Reading a minibinder against a Greek key domain, one candidate at a time

The target is a beta/gamma crystallin 'Greek key' domain-containing protein from Actinopteri, the ray-finned fishes. The sequence used may be one domain of it.

Target sequence: MELFEGADFADQCVEVCEDVPFLQGRGLTKNCINSLKVYGDGAWVLYEEPNFRGRMYIVERGDYSSHVEWQAQNPNIQSIRRVVNYF

The binder is a 70-residue minibinder made of three helices.

Starting binder sequence: SDEEKIRQLLRLIKSYYKMVKASGKPEPREEFIRVYEKYSKKIQGKSYKEIIEILILMILKLRRIIRKIQ

The predicted pose of the binder on its target:
């Protein structure tokens, strides 16, 4: 999965292949994720707070050009994890 | 808390059902109910953490029904 700070896949990005309890420790400069691309057949859960806490959003394979695309009112994402047992 | 996460997931499921009812289409509504019943049976006897994962899987299935309406 690729996470972008800007909308429409712009600005700084980070590629993740595993659960990340603190995204901003991975080279992002802001707490904001405004677009993302999910590769493969898996699904992921995005969390507004570190350590898989706070409001959650579920994303699956595809491109999300803005945080509105995953039904979020703000772009604050600080942790992510894979959906367990998703086939 | 795990209880709060479960409430959030249940609110999302409820919002999907409202969308299905608003469509006025009987086939998506019947499919929604079948998915809901199937996953609800899996919740019995599970921990809060296991329930969260079951609800996430249910939401992923229900979202496919929602896409057919939109």
């Amino acid at each position: 999965m690729e996470l972008f700070e800007g909308a429409d896949f712009a600005d700084q990005c980070v590629e993740v292949c595993e659960d990340v309890p603190f995204l901003q420790g991975r080279g992002l400069t802001k707490n904001c994720i405004n677009s993302l691309k999910v590769y493969g057949d898996g699904a992921w859960v995005l969390y507004e707070e570190p350590n898989f806490r706070g409001r959650m959003y579920i994303v699956e394979r595809g491109d999300y050009s803005s945080h509105v695309e995953w039904q979020a009112q703000n772009p604050n994402i600080q942790s992510i994890r894979r959906v367990v047992n998703y086939f | 808390s795990d209880e709060e996460k479960i409430r959030q997931l249940l609110r999302l499921i409820k919002s999907y059902y409202k969308m299905v009812k608003a469509s006025g289409k009987p086939e998506p509504r019947e499919e929604f109910i079948r998915v809901y019943e199937k996953y609800s049976k899996k919740i019995q006897g599970k921990s809060y953490k296991e329930i969260i994962e079951i609800l996430i899987l249910m939401i992923l299935k229900l979202r496919r029904i929602i896409r057919k309406i939109q």

The site on the target combines strand residues, among them Val45, Tyr47, Met56, Tyr57, Ile58 and Arg81, with loop residues such as Ala43, Phe52, Arg53, Gly54, Arg55, Glu60 and Val83 to Asn85. It therefore offers greasy patches, exposed backbone, basic arginines and one acidic residue, Glu60. The starting binder meets it with helices 1 and 3. On helix 1, lysine 5, glutamine 8 and leucine 9 sit over the target's Met56. On helix 3, glutamate 53 pairs with the target's Arg81, isoleucines 56 and 59 and leucine 60 cover Ile58 and its neighbors, and arginines 63, 64 and 67 form salt bridges with Glu60. Nothing here has been measured: the structures are computed, and every effect described is read from how a structure prediction model scores the interface. Each candidate is compared with the reference, meaning the best design so far.

The first candidate carries one mutation, lysine 49 to glutamate, on helix 3. In the reference this lysine has no steady contact with the target. Predicted affinity is essentially unchanged, and the starting design remains the reference. The new glutamate only grazes the target's Arg81, while the binder's glutamate 53 loses its salt bridge to that same arginine. A faint new contact offset by a lost one would plausibly leave the balance level.

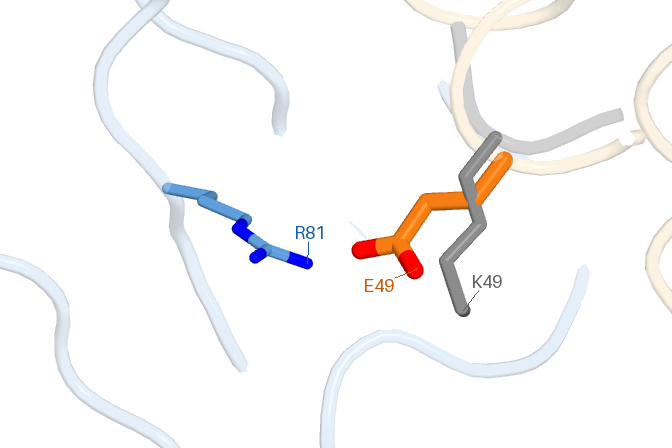
Lysine 49 (gray) and its replacement glutamate (orange) on the binder, near the target's Arg81 (blue). Throughout, dashed lines are the polar contacts of just the one model drawn; the description keeps to bonds found in a majority of the models.

The next candidate combines lysine 5 to methionine, leucine 60 to tyrosine and arginine 67 to tyrosine. Lysine 5 hydrogen-bonds to the backbone of the target's Phe52 and rests on Met56. Leucine 60 nestles among Ala43, Ile58, Glu60, Val83 and Tyr86, and arginine 67 forms a salt bridge with Glu60. Predicted affinity is much lower, so the reference stands. The model no longer settles on a placement for the binder, so there are no new contacts to read. One likely contributor is that tyrosine 67 has no positive charge to offer Glu60, but the three mutations cannot be separated.

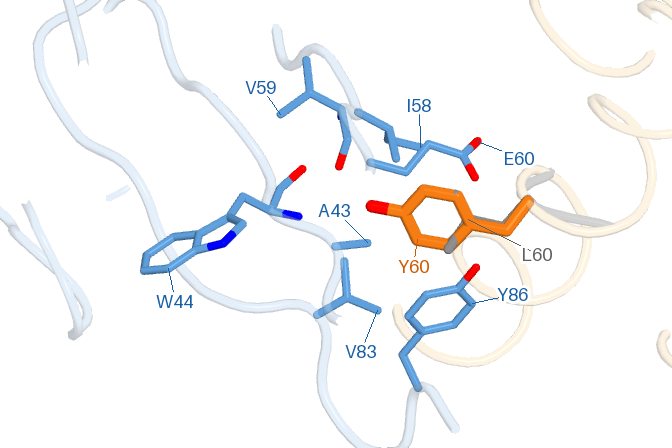
Leucine 60 to tyrosine, with the variant laid onto the earlier design's pose, near the target's Ala43, Ile58, Val83 and Tyr86.

Four mutations come together next: lysine 5 to glutamine, lysine 14 to alanine, leucine 57 to glutamine and isoleucine 66 to valine. Lysine 5 has the contacts just described, leucine 57 lies against the target's Tyr86, and residues 14 and 66 have no steady contact. Predicted affinity is higher, and this candidate becomes the reference with all four mutations. Glutamine 5 still covers Met56 but drops the hydrogen bond to Phe52. Glutamine 57 now lies against the target's Phe87, as do the binder's lysine 42 and isoleucine 54, and glutamate 53 gains a hydrogen bond to the backbone of Val84. Leucine 60 and arginine 64 each lose a contact with Tyr86. The added contacts may outweigh the lost ones, though no single mutation can claim the gain.

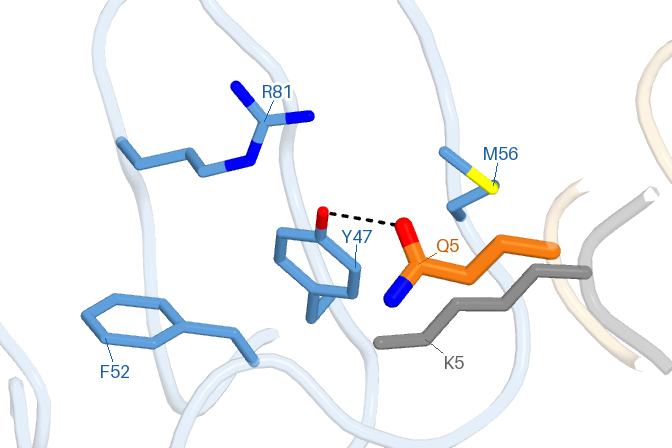
Lysine 5 to glutamine, near the target's Tyr47, Phe52, Met56 and Arg81.

From this new reference, a candidate changes lysine 42 to methionine, glutamate 50 to lysine, glutamate 53 to aspartate and glutamine 57 to arginine. Lysine 42 and glutamine 57 touch the target's Phe87, and glutamate 50 just brushes Tyr86. Glutamate 53 does the most: a salt bridge with Arg81, a hydrogen bond to the backbone of Val84, and packing against Val84 and Tyr86. Predicted affinity is much lower, and the reference does not change. No reliable binding arrangement emerges. Aspartate keeps the negative charge but is shorter, so it may reach Arg81 less well; the other three mutations could matter as much.

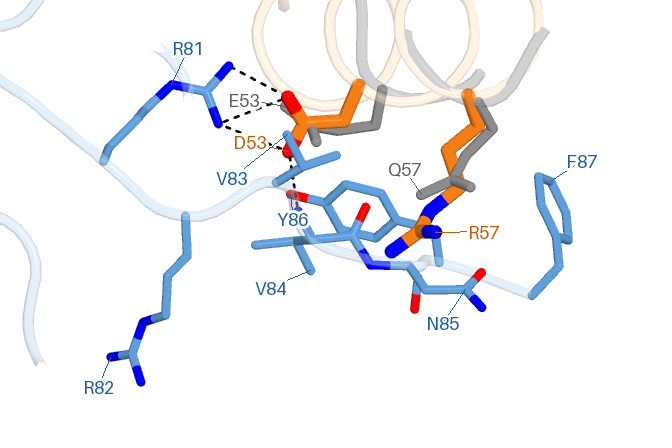
Glutamate 53 to aspartate and glutamine 57 to arginine, near the target's Arg81, Val84, Tyr86 and Phe87.

Two helix 3 positions change in the following candidate: isoleucine 54 to histidine and arginine 64 to glutamate. Isoleucine 54 lies against the target's Phe87, and arginine 64 forms a salt bridge with Glu60. The outcome is a much lower predicted affinity, and neither mutation is kept. The model finds no dependable pose. Glutamate 64 would set a negative charge near the target's own Glu60, a probable source of repulsion, although histidine 54 may also contribute.

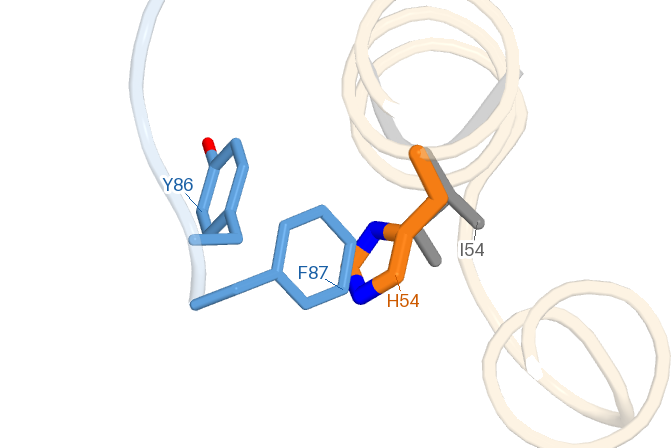
Isoleucine 54 to histidine, with the variant laid onto the earlier design's pose, near the target's Tyr86 and Phe87.

On helix 1, glutamine 5 becomes phenylalanine and glutamine 8 becomes leucine. Both glutamines cover the target's Met56; glutamine 8 also touches Arg55 and hydrogen-bonds to the backbone of Met56. With this pair, predicted affinity is much lower, and the reference is retained. The binder's position is left unresolved. Leucine 8 cannot make the side-chain hydrogen bond that glutamine makes, which probably hurts, but the share due to phenylalanine 5 is unknown.

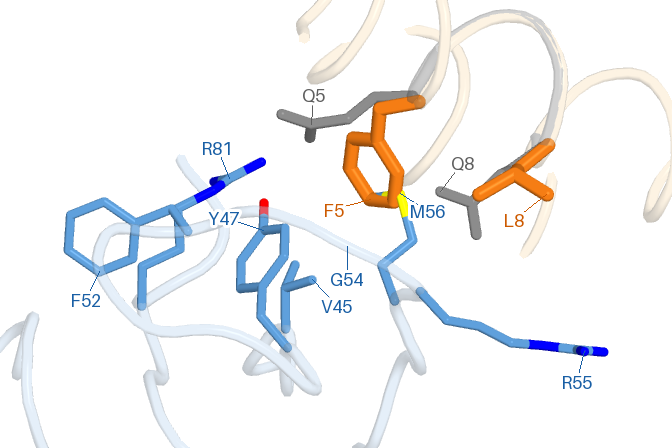
Glutamine 5 to phenylalanine and glutamine 8 to leucine, with the variant laid onto the earlier design's pose, near the target's Phe52, Arg55 and Met56.

Another candidate pairs glutamine 5 to leucine with arginine 64 to tyrosine. In the reference, glutamine 5 rests on Met56 and arginine 64 pairs with Glu60. Again predicted affinity is much lower, and the reference holds. No trustworthy pose is available to compare. Both replacements are uncharged, so the salt bridge from position 64 cannot form, which may be part of the cause.

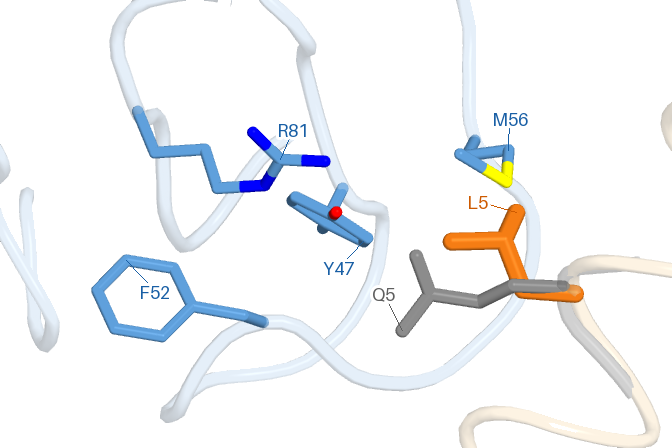
Glutamine 5 to leucine, with the variant laid onto the earlier design's pose, near the target's Tyr47, Phe52, Met56 and Arg81.

Next come glutamine 5 to arginine, isoleucine 52 to threonine and leucine 60 to isoleucine. Glutamine 5 covers Met56, isoleucine 52 scarcely meets Arg81, and leucine 60 packs against Ile58 and Glu60. Predicted affinity is much lower, so these mutations are dropped. This time the pose is clear. Arginine 5 hydrogen-bonds to the backbone of Gly54 and still covers Met56, threonine 52 grazes Met56, and isoleucine 60 touches Ile58 and Val83. Isoleucine 56 gains Met56, but glutamine 8 loses it, and glutamate 53 loses its hydrogen bond to Val84. These modest exchanges do not fully explain so large a drop; arginine 5 adds positive charge near the target's arginines, which may count against it.

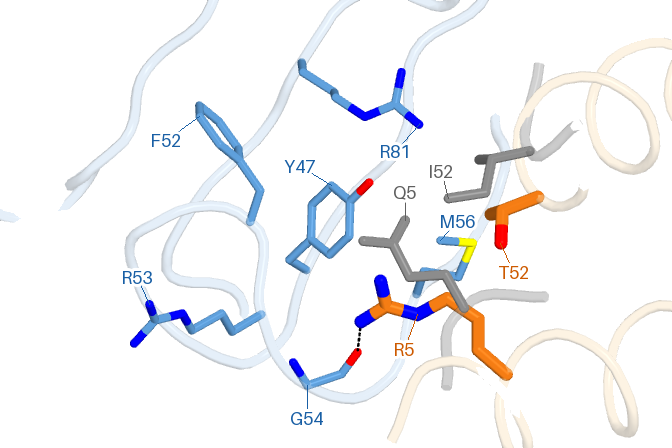
Glutamine 5 to arginine and isoleucine 52 to threonine, near the target's Arg53, Gly54, Met56 and Arg81.

A single mutation follows, lysine 25 to arginine, in a loop with no steady contact to the target. Predicted affinity is higher, and arginine 25 enters the reference. The new side chain makes no steady contact either, and its positive charge is the same as before. The effect belongs to this mutation, but the contacts do not explain it.

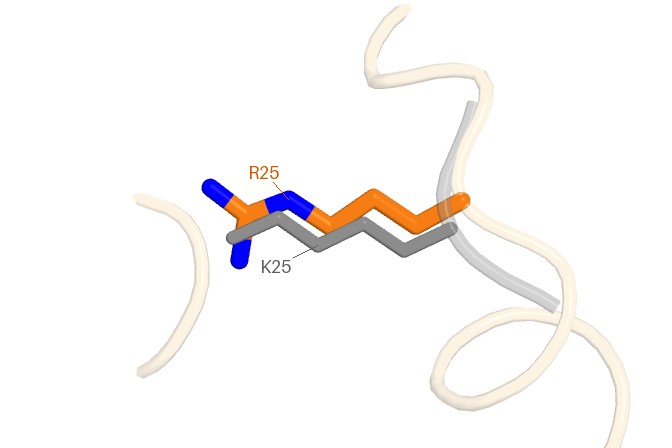
Lysine 25 to arginine in a binder loop, with no target residue close enough to be drawn.

Now glutamine 8 changes to methionine and leucine 60 to isoleucine. In the reference model, glutamine 8 hydrogen-bonds to the backbone of Gly54 and Met56 and covers Met56, while leucine 60 rests on Ile58. Predicted affinity is much lower, and the reference keeps its glutamine and leucine. Methionine 8 still covers Met56 but without the hydrogen bonds, and isoleucine 60 touches Ile58 and Tyr86. The lost polar contacts are the likelier reason, since isoleucine 60 keeps its greasy contact.

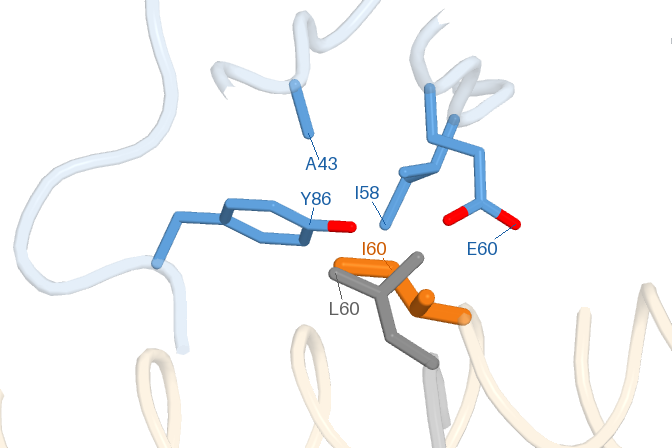
Leucine 60 to isoleucine, near the target's Ala43, Ile58, Glu60 and Tyr86.

The candidate after that carries glutamine 5 to methionine, leucine 9 to valine, glutamate 53 to serine and arginine 64 to tyrosine. Glutamine 5 is now modelled with a hydrogen bond to Tyr47 as well as packing on Tyr47 and Met56. Leucine 9 covers Met56, glutamate 53 holds Arg81 and Val84, and arginine 64 pairs with Glu60. Predicted affinity is much lower; the reference survives intact. The complex has no well-defined pose. Serine 53 has no negative charge for Arg81, a reasonable partial explanation in a group of four.

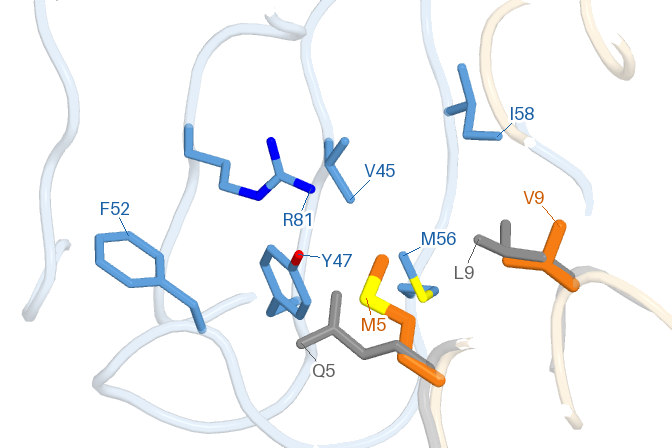
Glutamine 5 to methionine and leucine 9 to valine, with the variant laid onto the earlier design's pose, near the target's Tyr47, Phe52, Met56 and Ile58.

Three mutations are combined next: glutamine 5 to alanine, leucine 9 to isoleucine and glutamine 57 to serine. Glutamine 5 contacts Tyr47 and Met56, leucine 9 covers Met56, and glutamine 57 hydrogen-bonds to the backbone of Val84 and packs against Asn85. Predicted affinity is much lower, and nothing is carried forward. The model cannot place the binder with confidence. Alanine and serine are smaller than glutamine and may leave contacts unfilled.

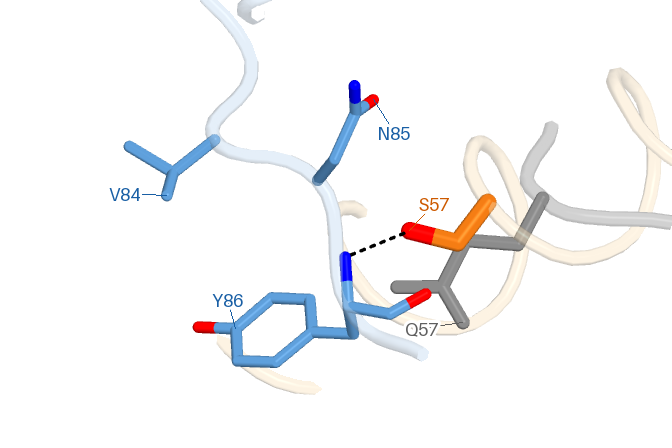
Glutamine 57 to serine, near the target's Val84, Asn85 and Tyr86.

Glutamate 3 to lysine and tyrosine 39 to histidine form the next candidate. Neither original residue has a steady contact with the target. Predicted affinity is higher, and both mutations join the reference. The replacements make no steady contact either, so the contacts offer no explanation, and the pair cannot be divided.

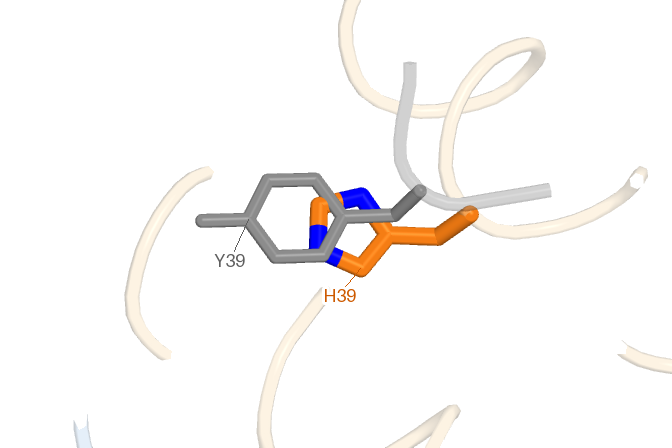
Tyrosine 39 to histidine on helix 2, with no target residue close enough to be drawn.

Here glutamine 8 becomes isoleucine, arginine 63 glycine, and arginines 64 and 67 methionine. Glutamine 8 touches Arg55 and Met56 and hydrogen-bonds to the backbone of Met56. Arginine 63 packs on Ile58, hydrogen-bonds to its backbone and pairs with Glu60, as arginine 67 also does; arginine 64 has no steady contact in this model. Predicted affinity is much lower, leaving the reference as it was. No stable pose is predicted. Removing both positive partners of Glu60 probably contributes.

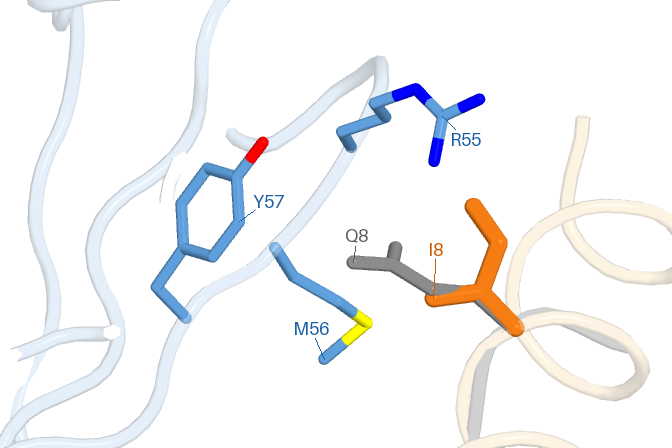
Glutamine 8 to isoleucine, with the variant laid onto the earlier design's pose, near the target's Arg55, Met56 and Tyr57.

A related candidate has glutamine 8 to tryptophan, leucine 9 to lysine, arginine 63 to lysine and arginine 67 to methionine. The original residues hold the contacts already described, with leucine 9 covering Met56. Predicted affinity is much lower, and the reference is kept. The binding pose is too uncertain to interpret. Lysine 9 puts a charge where a greasy side chain meets Met56, one plausible cause among several.

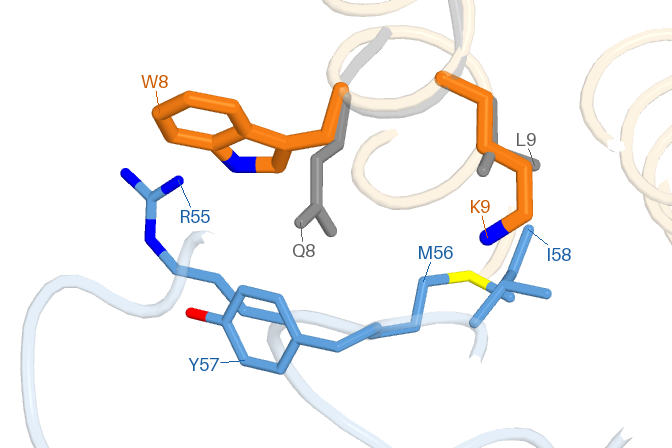
Glutamine 8 to tryptophan and leucine 9 to lysine, with the variant laid onto the earlier design's pose, near the target's Arg55, Met56 and Ile58.

The last candidate combines leucine 12 to glutamate on helix 1 with glutamate 37 to lysine and isoleucine 43 to alanine on helix 2. None of the three has a steady contact with the target. Predicted affinity is higher, and all three mutations are adopted. The new residues do not touch the target steadily either, so the contacts leave the gain unexplained.

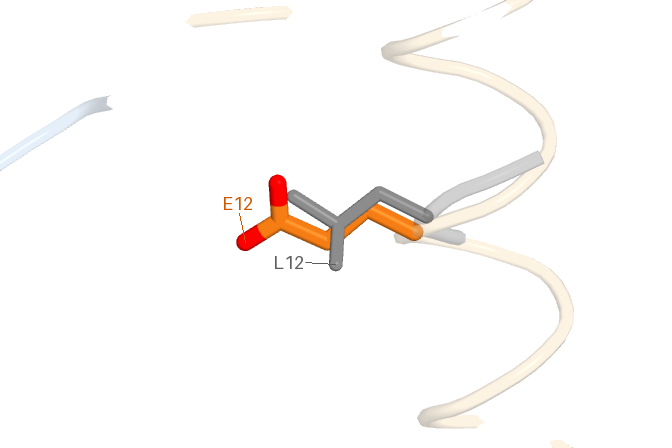
Leucine 12 to glutamate on helix 1, with no target residue close enough to be drawn.

This last candidate is the best design overall, and its predicted affinity is much higher than that of the starting binder.

Final binder sequence: SDKEQIRQLLREIASYYKMVKASGRPEPREEFIRVYKKHSKKAQGKSYKEIIEILIQMILKLRRIVRKIQ

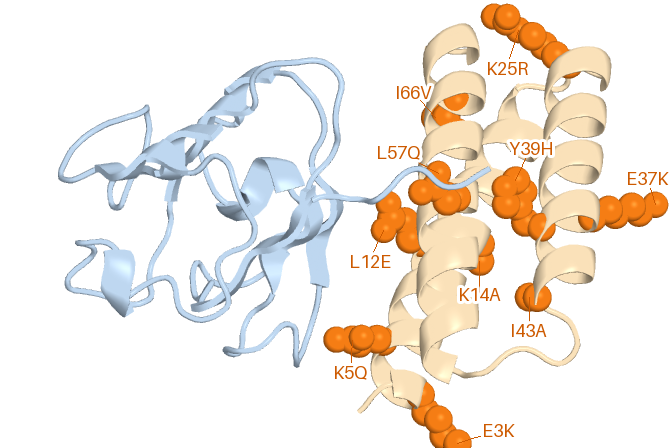
The whole final complex, with the target in pale blue, the binder in pale orange, and the side chains that differ from the start as orange spheres.

What does this target want from a binder? At Met56 and the nearby loop, the predictions favor glutamine at positions 5 and 8 and leucine at position 9. In the final model both glutamines cover Met56 and hydrogen-bond to target backbone, at Gly54 and Met56 respectively. Greasy replacements at 5 and 8 always accompany large predicted losses, and arginine 5 fares no better, though none was tried alone. Around Ile58, the predictions favor greasy side chains at 56, 59 and 60, with leucine at 60; tyrosine and isoleucine there appear only in weaker combinations.

Charge matters at both ends of helix 3's contact surface. Glutamate 53 suits Arg81, and arginines 63 and 67 suit Glu60, so it is sensible to avoid neutral or like-charged residues facing these partners. Arginine 64 is best left alone too, though its contact with Glu60 comes and goes between models. Glutamine 57, which reaches the backbone of Val84, is preferable to the arginine or serine tried there, again only in combinations. Finally, positions away from the interface deserve attention: arginine 25 helps by itself in the predictions, and the changes at 3, 39, 12, 37 and 43 help as groups, for reasons the contacts do not show.